# Reshaping a minibinder against a Streptomyces metal-binding protein

The target was a metal-binding protein from Streptomyces. Its binding site spanned loops and neighbouring strands, with two aromatic side chains set among charged ones.

Target: MSGCSDGGGGTSTAPPASPSTPAAGGPRIIIKDFKFVPASLLGVRPGAKVTVVNMDSVPHTVTATGSGSFDTGNIEPGKTATFVAPSKAGSYPYDCDIHEYMEGTLTVG

Starting minibinder, 94 residues: DDAEIEREAERRARAMLDREDFDGAFELYSEVNRRHPQLGAFRKLFKLAVKHVIDNAPEEKKAKIGLLADEAAKAGSYEEAFRLFVAAYQRLIQ

Here is the predicted structure of the unmutated complex.
């Protein structure tokens, strides 16, 4: 009965390729299968705290590649990190600094 | 002008990758690298190929393909990384 590991593989019921606004707990990026979900996170309020959940078995980052300055650093497997969204409305590309082929976009405003 | 060269190379490479012509894509980017060494052609090829393959793979294989790319990226150059990735990927799907 007891003794189950608490290393939650939180299976989100979120639909595949979900572009929807994050839940009431704030904007969220899921890293799964070497991809950012959603690939384009829309509707983020300036300065909002964005939560990143790494569901992969290797480390990943969320690192700005354009005019943004955010960088979570390494998010170890199964761990969660946060960063602060830019204060200016706009579109902000990012990638994983380790795996440059993983790309996403954060849209503020 | 560099943006036009990159855009055209990427368009042609995507068509080759759609039909799994990895040798064609490599040959194309080798020529781009020779003519325009400042563009980081093999880095772009590796990035494009990995993203393309993962995006089009069955959901259940995406994580494994990502791990193959992660291992290939440890190579000493992007040219070698591309070759290692393609070899590992082709072995996976056979």
């Amino acid at each position: 009965m007891s003794g189950c590991s608490d290393g939650g593989g939180g299976t989100s019921t979120a639909p595949p390729a979900s572009p929807s606004t994050p839940a009431a707990g704030g904007p969220r990026i899921i890293i799964k299968d070497f991809k950012f979900v959603p690939a384009s996170l829309l509707g983020v309020r300036p300065g909002a705290k964005v939560t990143v959940v790494n569901m992969d078995s290797v480390p990943h980052t969320v690192t700005a590649t354009g005019s943004g300055s955010f960088d979570t650093g390494n998010i170890e497997p199964g761990k969660t990190a946060t960063f602060v969204a830019p204060s200016k409305a706009g579109s902000y590309p990012y990638d994983c600094d380790i795996h440059e082929y993983m790309e996403g976009t954060l849209t503020v405003g | 002008d560099d943006a036009e060269i990159e855009r055209e190379a990427e368009r042609r490479a995507r068509a080759m990758l759609d039909r799994e012509d990895f040798d064609g894509a490599f040959e194309l980017y080798s020529e781009v690298n020779r003519r325009h060494p400042q563009l980081g052609a093999f880095r772009k090829l590796f990035k494009l190929a990995v993203k393309h393959v993962i995006d089009n793979a069955p959901e259940e294989k995406k994580a494994k393909i990502g791990l193959l790319a992660d291992e290939a990226a440890k190579a000493g150059s992007y040219e070698e990384a591309f070759r290692l990735f393609v070899a590992a990927y082709q072995r996976l799907i056979q």

On the binder's helix 3, V50, I54 and K47 lay against target Y101, while R43, K47 and D55 formed salt bridges with target E100, E103 and K35, respectively. On helix 4, L67 met target F34, D70 hydrogen-bonded to target H99, and E59 and K62 sat by target D33.

All structures and outcomes here come from computed predictions, with no affinity measured.

## 1. D1S/V50I

Variant D1S/V50I was predicted to be affinity-enhancing and became the current lead. Binder position 1, in a loop, had no lasting target contact either way, while I50 rested on target Y101 as valine had. Isoleucine's extra carbon may cover the ring better, but neither substitution was tested alone.

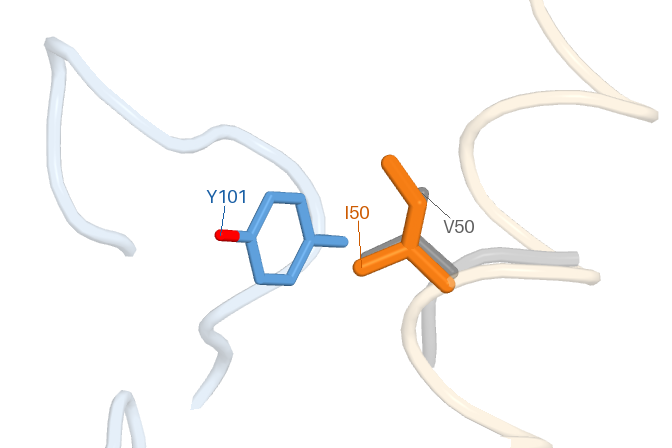
V50I beside target Y101, with the old side chain in gray, the new one in orange and the target in blue. The close-ups each come from a single predicted structure, whose polar contacts are dashed; the discussion ignores those that don't recur across predictions.

## 2. K51V/E59Q

K51V/E59Q greatly weakened modelled binding and was dropped. Position 51 on helix 3 only grazed target Y101 either way, and Q59 replaced a like-charge pairing with a hydrogen bond to target D33. Binder A69 and Y78 gained contacts with target Y101 and E100, respectively, but binder I54 lost target K35. The helices may have settled less favorably despite the new contacts.

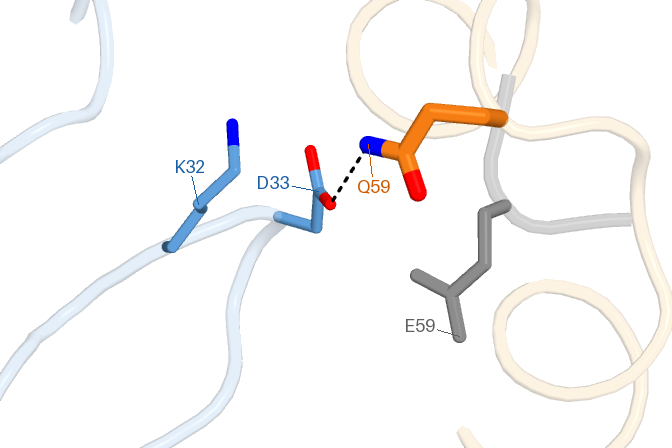
E59Q with target K32 and D33.

## 3. A63P/L67V

With A63P/L67V, recognition of the target was expected to deteriorate sharply. In the current lead, binder A63 lightly touched target D33 and F34, and L67 skimmed target F34, S57 and V58. The candidate could not be placed reliably. Proline disrupts helices and valine suits them poorly, so either might have disturbed helix 4.

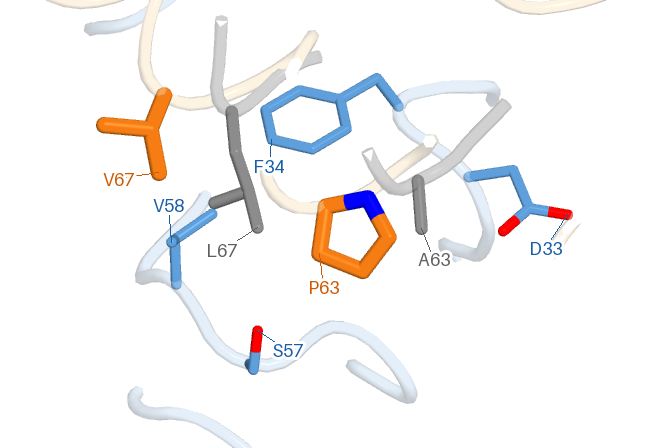
A63P/L67V with target D33, F34, S57 and V58.

## 4. A63S

Variant A63S was computed to be strongly affinity-lowering, so the current lead stayed. Where alanine had brushed target D33 and F34, the serine hydrogen-bonded to D33. That apparently useful contact does not explain the loss.

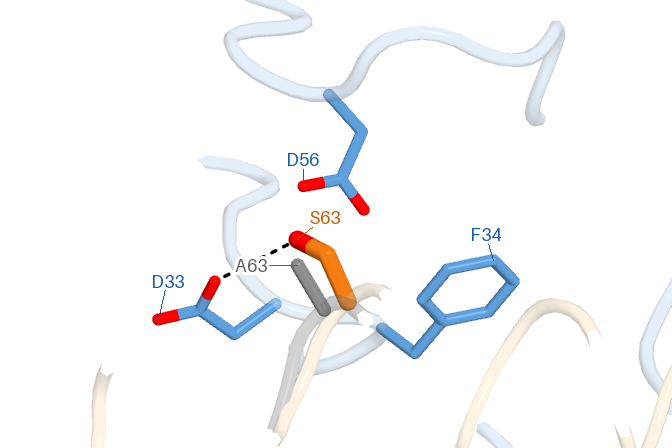
A63S with target D33, F34 and D56.

## 5. R43Y/I54M

R43Y/I54M severely weakened predicted binding. Binder R43 had formed a salt bridge with target E100, and I54 had leaned on target K35, but no dependable arrangement emerged for the candidate. Tyrosine lacks arginine's charge and methionine is more flexible than isoleucine, so either could have loosened helix 3's hold.

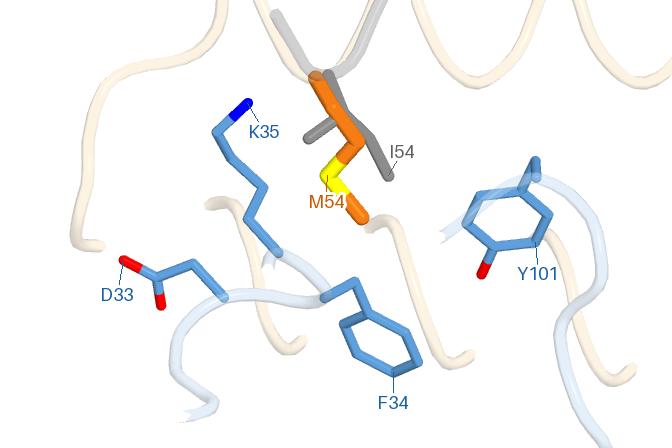
I54M laid onto the earlier design's pose, with target D33, F34, K35 and Y101.

## 6. Y78L

With Y78L, recognition was predicted to improve, and the substitution joined D1S/V50I in the current lead. Neither residue at this helix 5 position made steady target contact, so direct contacts do not explain the gain.

The effect may have come through helix packing. In this design, binder L67 sat more firmly on target F34 and I54 again reached target Y101, although R43 only grazed target E100.

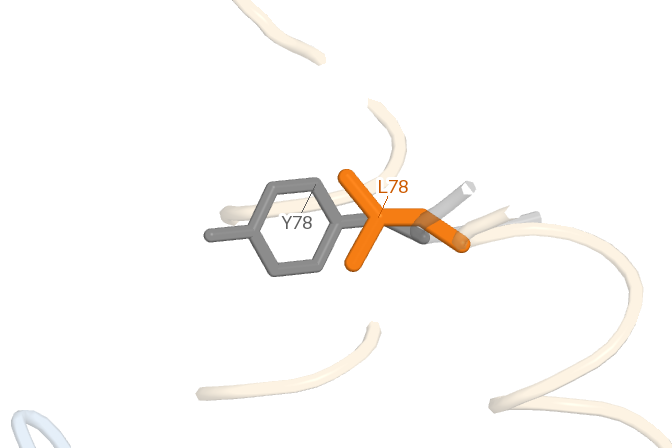
Y78L, with no target residue near enough to draw.

## 7. I54Y/K62E

Variant I54Y/K62E was predicted to lower affinity substantially. Binder I54 had contacted target K35 and Y101, and K62 had rested against target D33; the candidate's placement was uncertain. Tyrosine may have been too bulky, or glutamate may have been repelled by D33, which already had binder E59 nearby.

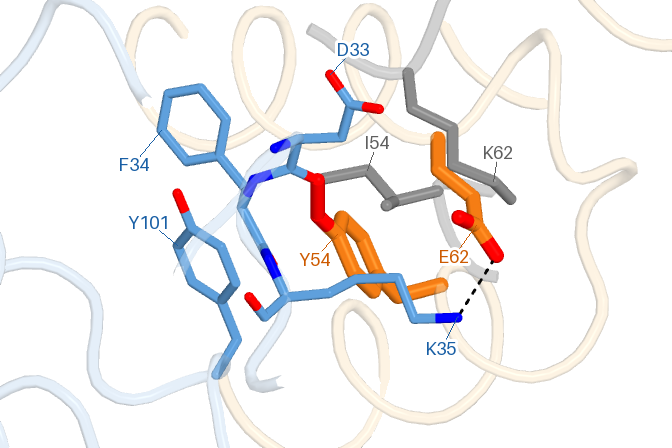
I54Y/K62E with target D33, F34, K35 and Y101.

## 8. K51D/K62E

K51D/K62E greatly weakened computed binding and left no trustworthy model of the complex. Binder K51 had been at the edge of target Y101 and E103, with K62 against target D33. Both substitutions turned a lysine into an acid near a target acid, making repulsion a plausible cause.

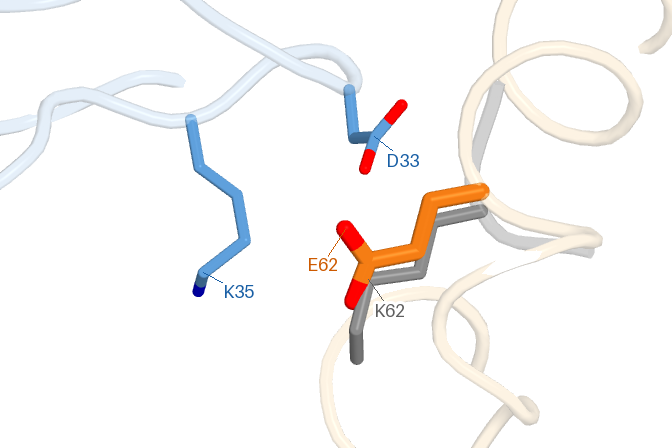
K62E superimposed on the earlier design's pose, with target D33 and K35.

## 9. I54H/D70E

With I54H/D70E, modelled recognition deteriorated badly, and the binder's position was unresolved. Histidine put a polar ring where isoleucine had met target K35 and Y101. Glutamate kept D70's charge, but its extra length may have spoiled the hydrogen bond to target H99. Their effects could not be separated.

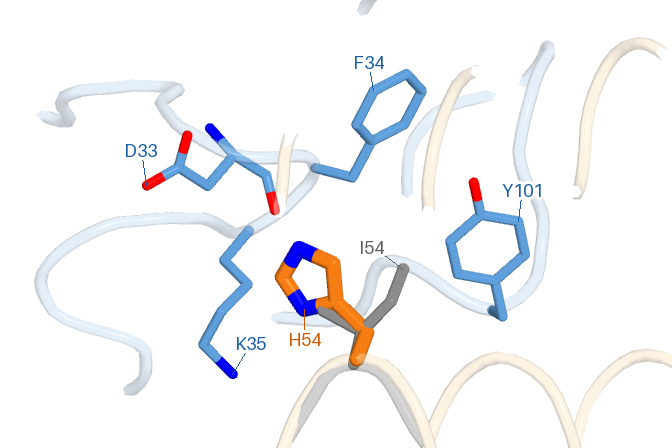
I54H laid onto the earlier design's pose, with target D33, F34, K35 and Y101.

## 10. R43F/I54L

Variant R43F/I54L was modelled as strongly affinity-lowering, with no reliable bound arrangement. Phenylalanine removed a positive charge near target E100, although R43 made only slight contact there in the current lead. Leucine kept I54's size and hydrophobicity but moved the branch point, possibly fitting target K35 and Y101 less well.

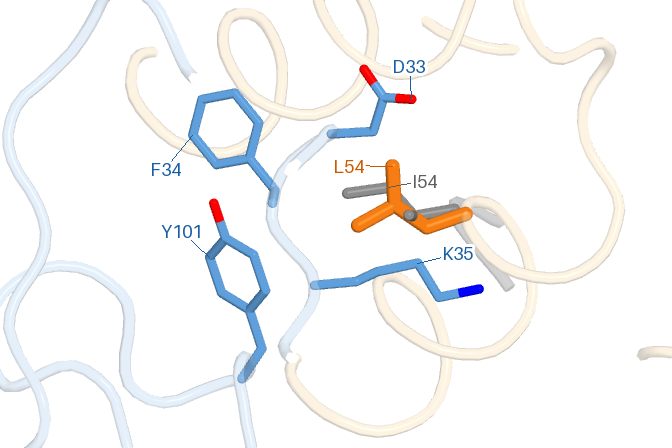
I54L with target D33, F34, K35 and Y101.

## 11. K47E/D70G

K47E/D70G sharply weakened predicted binding, and the candidate had no convincing placement. Binder K47 had lain along target E100 and Y101 while pairing with target E103, so reversing its charge probably brought repulsion. Glycine removed the side chain at the position bonded to target H99 and may also have destabilized helix 4.

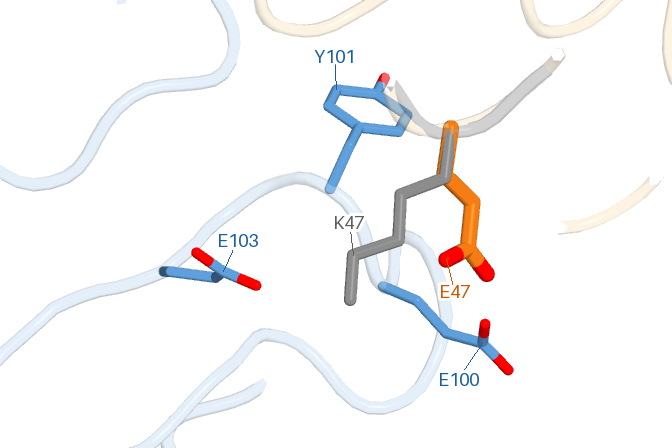
K47E superimposed on the earlier design's pose, with target E100, Y101 and E103.

## 12. A63G/L67M

With A63G/L67M, recognition was expected to deteriorate, and the pair was set aside. Binder G63 kept alanine's faint contact with target D33 and F34, while M67 retained target F34 and also reached target V58. The added flexibility of both residues may have outweighed that wider contact.

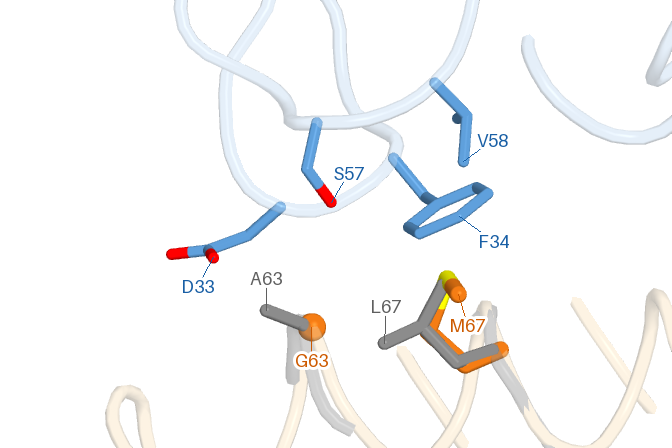
A63G/L67M with target D33, F34, S57 and V58.

## 13. A63S

Variant A63S, now on the design carrying Y78L, was predicted to be roughly affinity-preserving and was not kept. Serine pressed against target D33 more than alanine had, without the hydrogen bond seen in candidate 4. The same substitution had been very costly there, so its effect appeared to depend on the surrounding design.

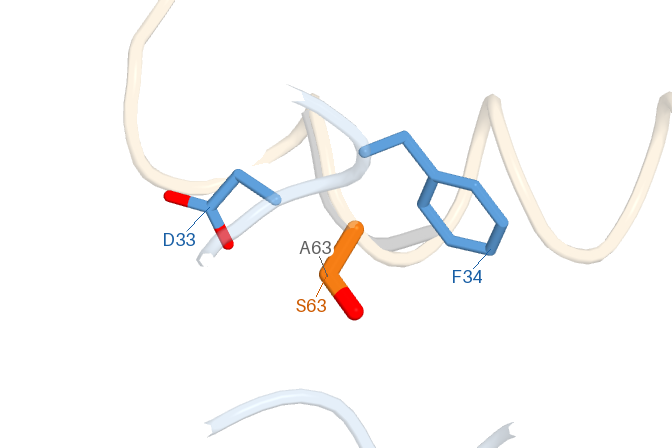
A63S with target D33 and F34.

## 14. K51R/E59L

K51R/E59L greatly weakened modelled binding and left the binding geometry uncertain. Arginine preserved K51's charge near target Y101 and E103, though with a larger head group. Leucine removed E59's apparent repulsion with target D33, but a hydrophobic side chain may have suited that polar spot poorly.

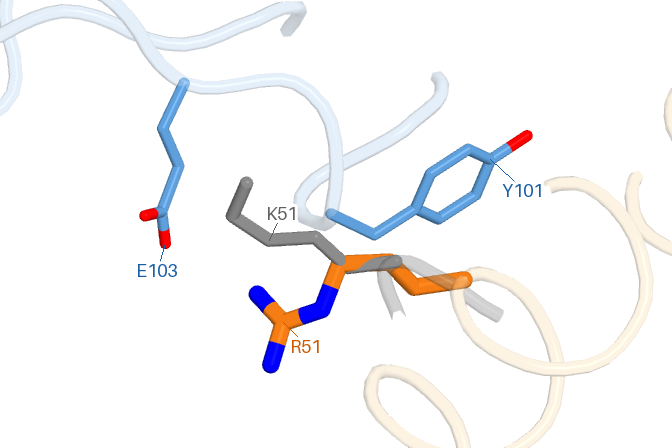
K51R with target Y101 and E103.

## 15. L84R

With L84R, recognition was predicted to continue essentially unaltered, and the current lead stayed. Neither leucine nor arginine at this helix 5 position engaged the target steadily, which was consistent with a large chemical change having little effect.

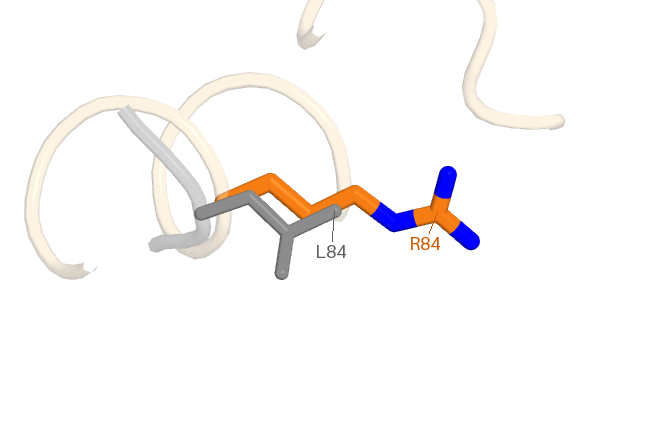
L84R, with no target residue close enough to show.

## 16. E59L

Variant E59L was computed to be strongly affinity-lowering and could not be positioned with confidence. It was therefore damaging even without K51R. Binder E59's proximity to target D33 looked unfavorable, so the contacts do not explain why removing it hurt. The glutamate might help organize helix 4.

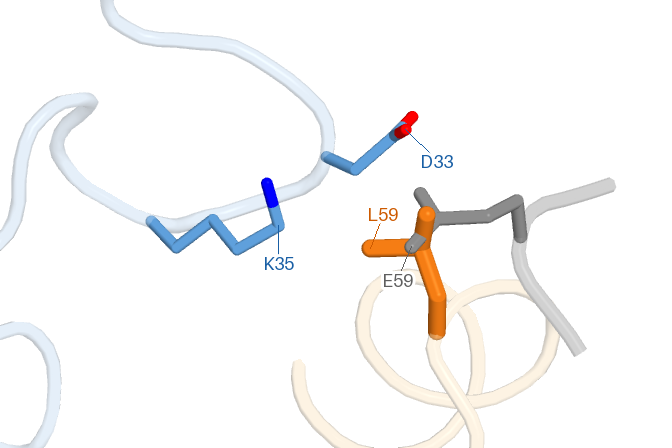
E59L with target D33 and K35.

## 17. K62A/L84R

K62A/L84R strengthened predicted binding, and both substitutions entered the current lead. Binder A62 still sat against target D33, R84 made no steady target contact, and binder D55 lost its salt bridge to target K35.

Since L84R alone had been neutral, K62A was the likelier cause, though the two may have cooperated. Small, helix-favoring alanine may fit against D33 more easily than a long lysine.

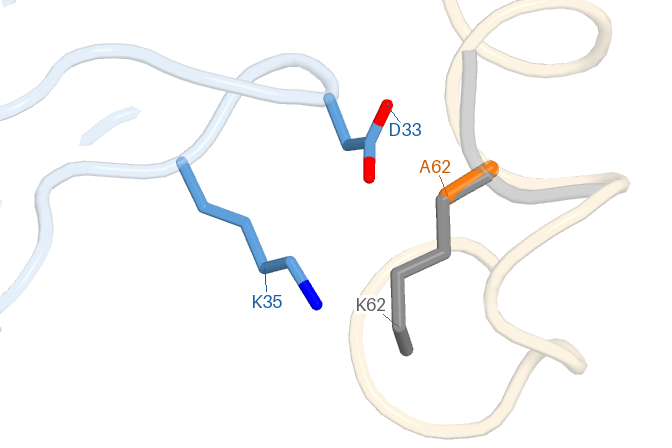
K62A with target D33 and K35.

## The resulting design

The best design carried D1S/V50I/K62A/Y78L/L84R. Its predicted binding was far better than that of the start, and its interface was modelled with confidence.

Final sequence: SDAEIEREAERRARAMLDREDFDGAFELYSEVNRRHPQLGAFRKLFKLAIKHVIDNAPEEKAAKIGLLADEAAKAGSLEEAFRRFVAAYQRLIQ

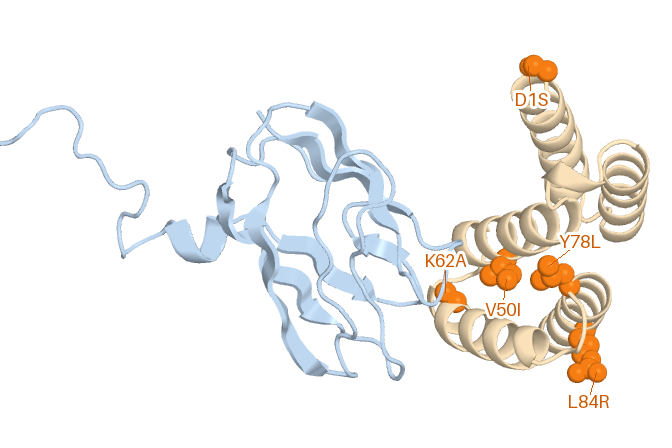
The whole final complex, with the target in pale blue, the binder in pale orange and side chains that differ from the start as orange spheres.

## What this target wants from a binder

The predictions favored aliphatic side chains on the target's aromatics: binder I50 on target Y101, I54 across target K35 and Y101, and L67 on target F34. Around these, they favored positive R43 and K47 facing target E100 and E103, and the short acid D70 at target H99. These binder positions were only changed in pairs, so their individual requirements remain inferences.

Near target D33, the predictions preferred alanine at binder positions 62 and 63 and, despite its charge, glutamate at 59. Leucine at 78 helped without steady target contact, and the salt bridge from binder D55 was dispensable in the final design.

The predictions argued against leucine at 59 and against combinations that put acids at 47, 51 or 62, replaced I54, or brought proline or glycine into helix 4. An added hydrogen bond or a wider contact was not enough to ensure better predicted binding.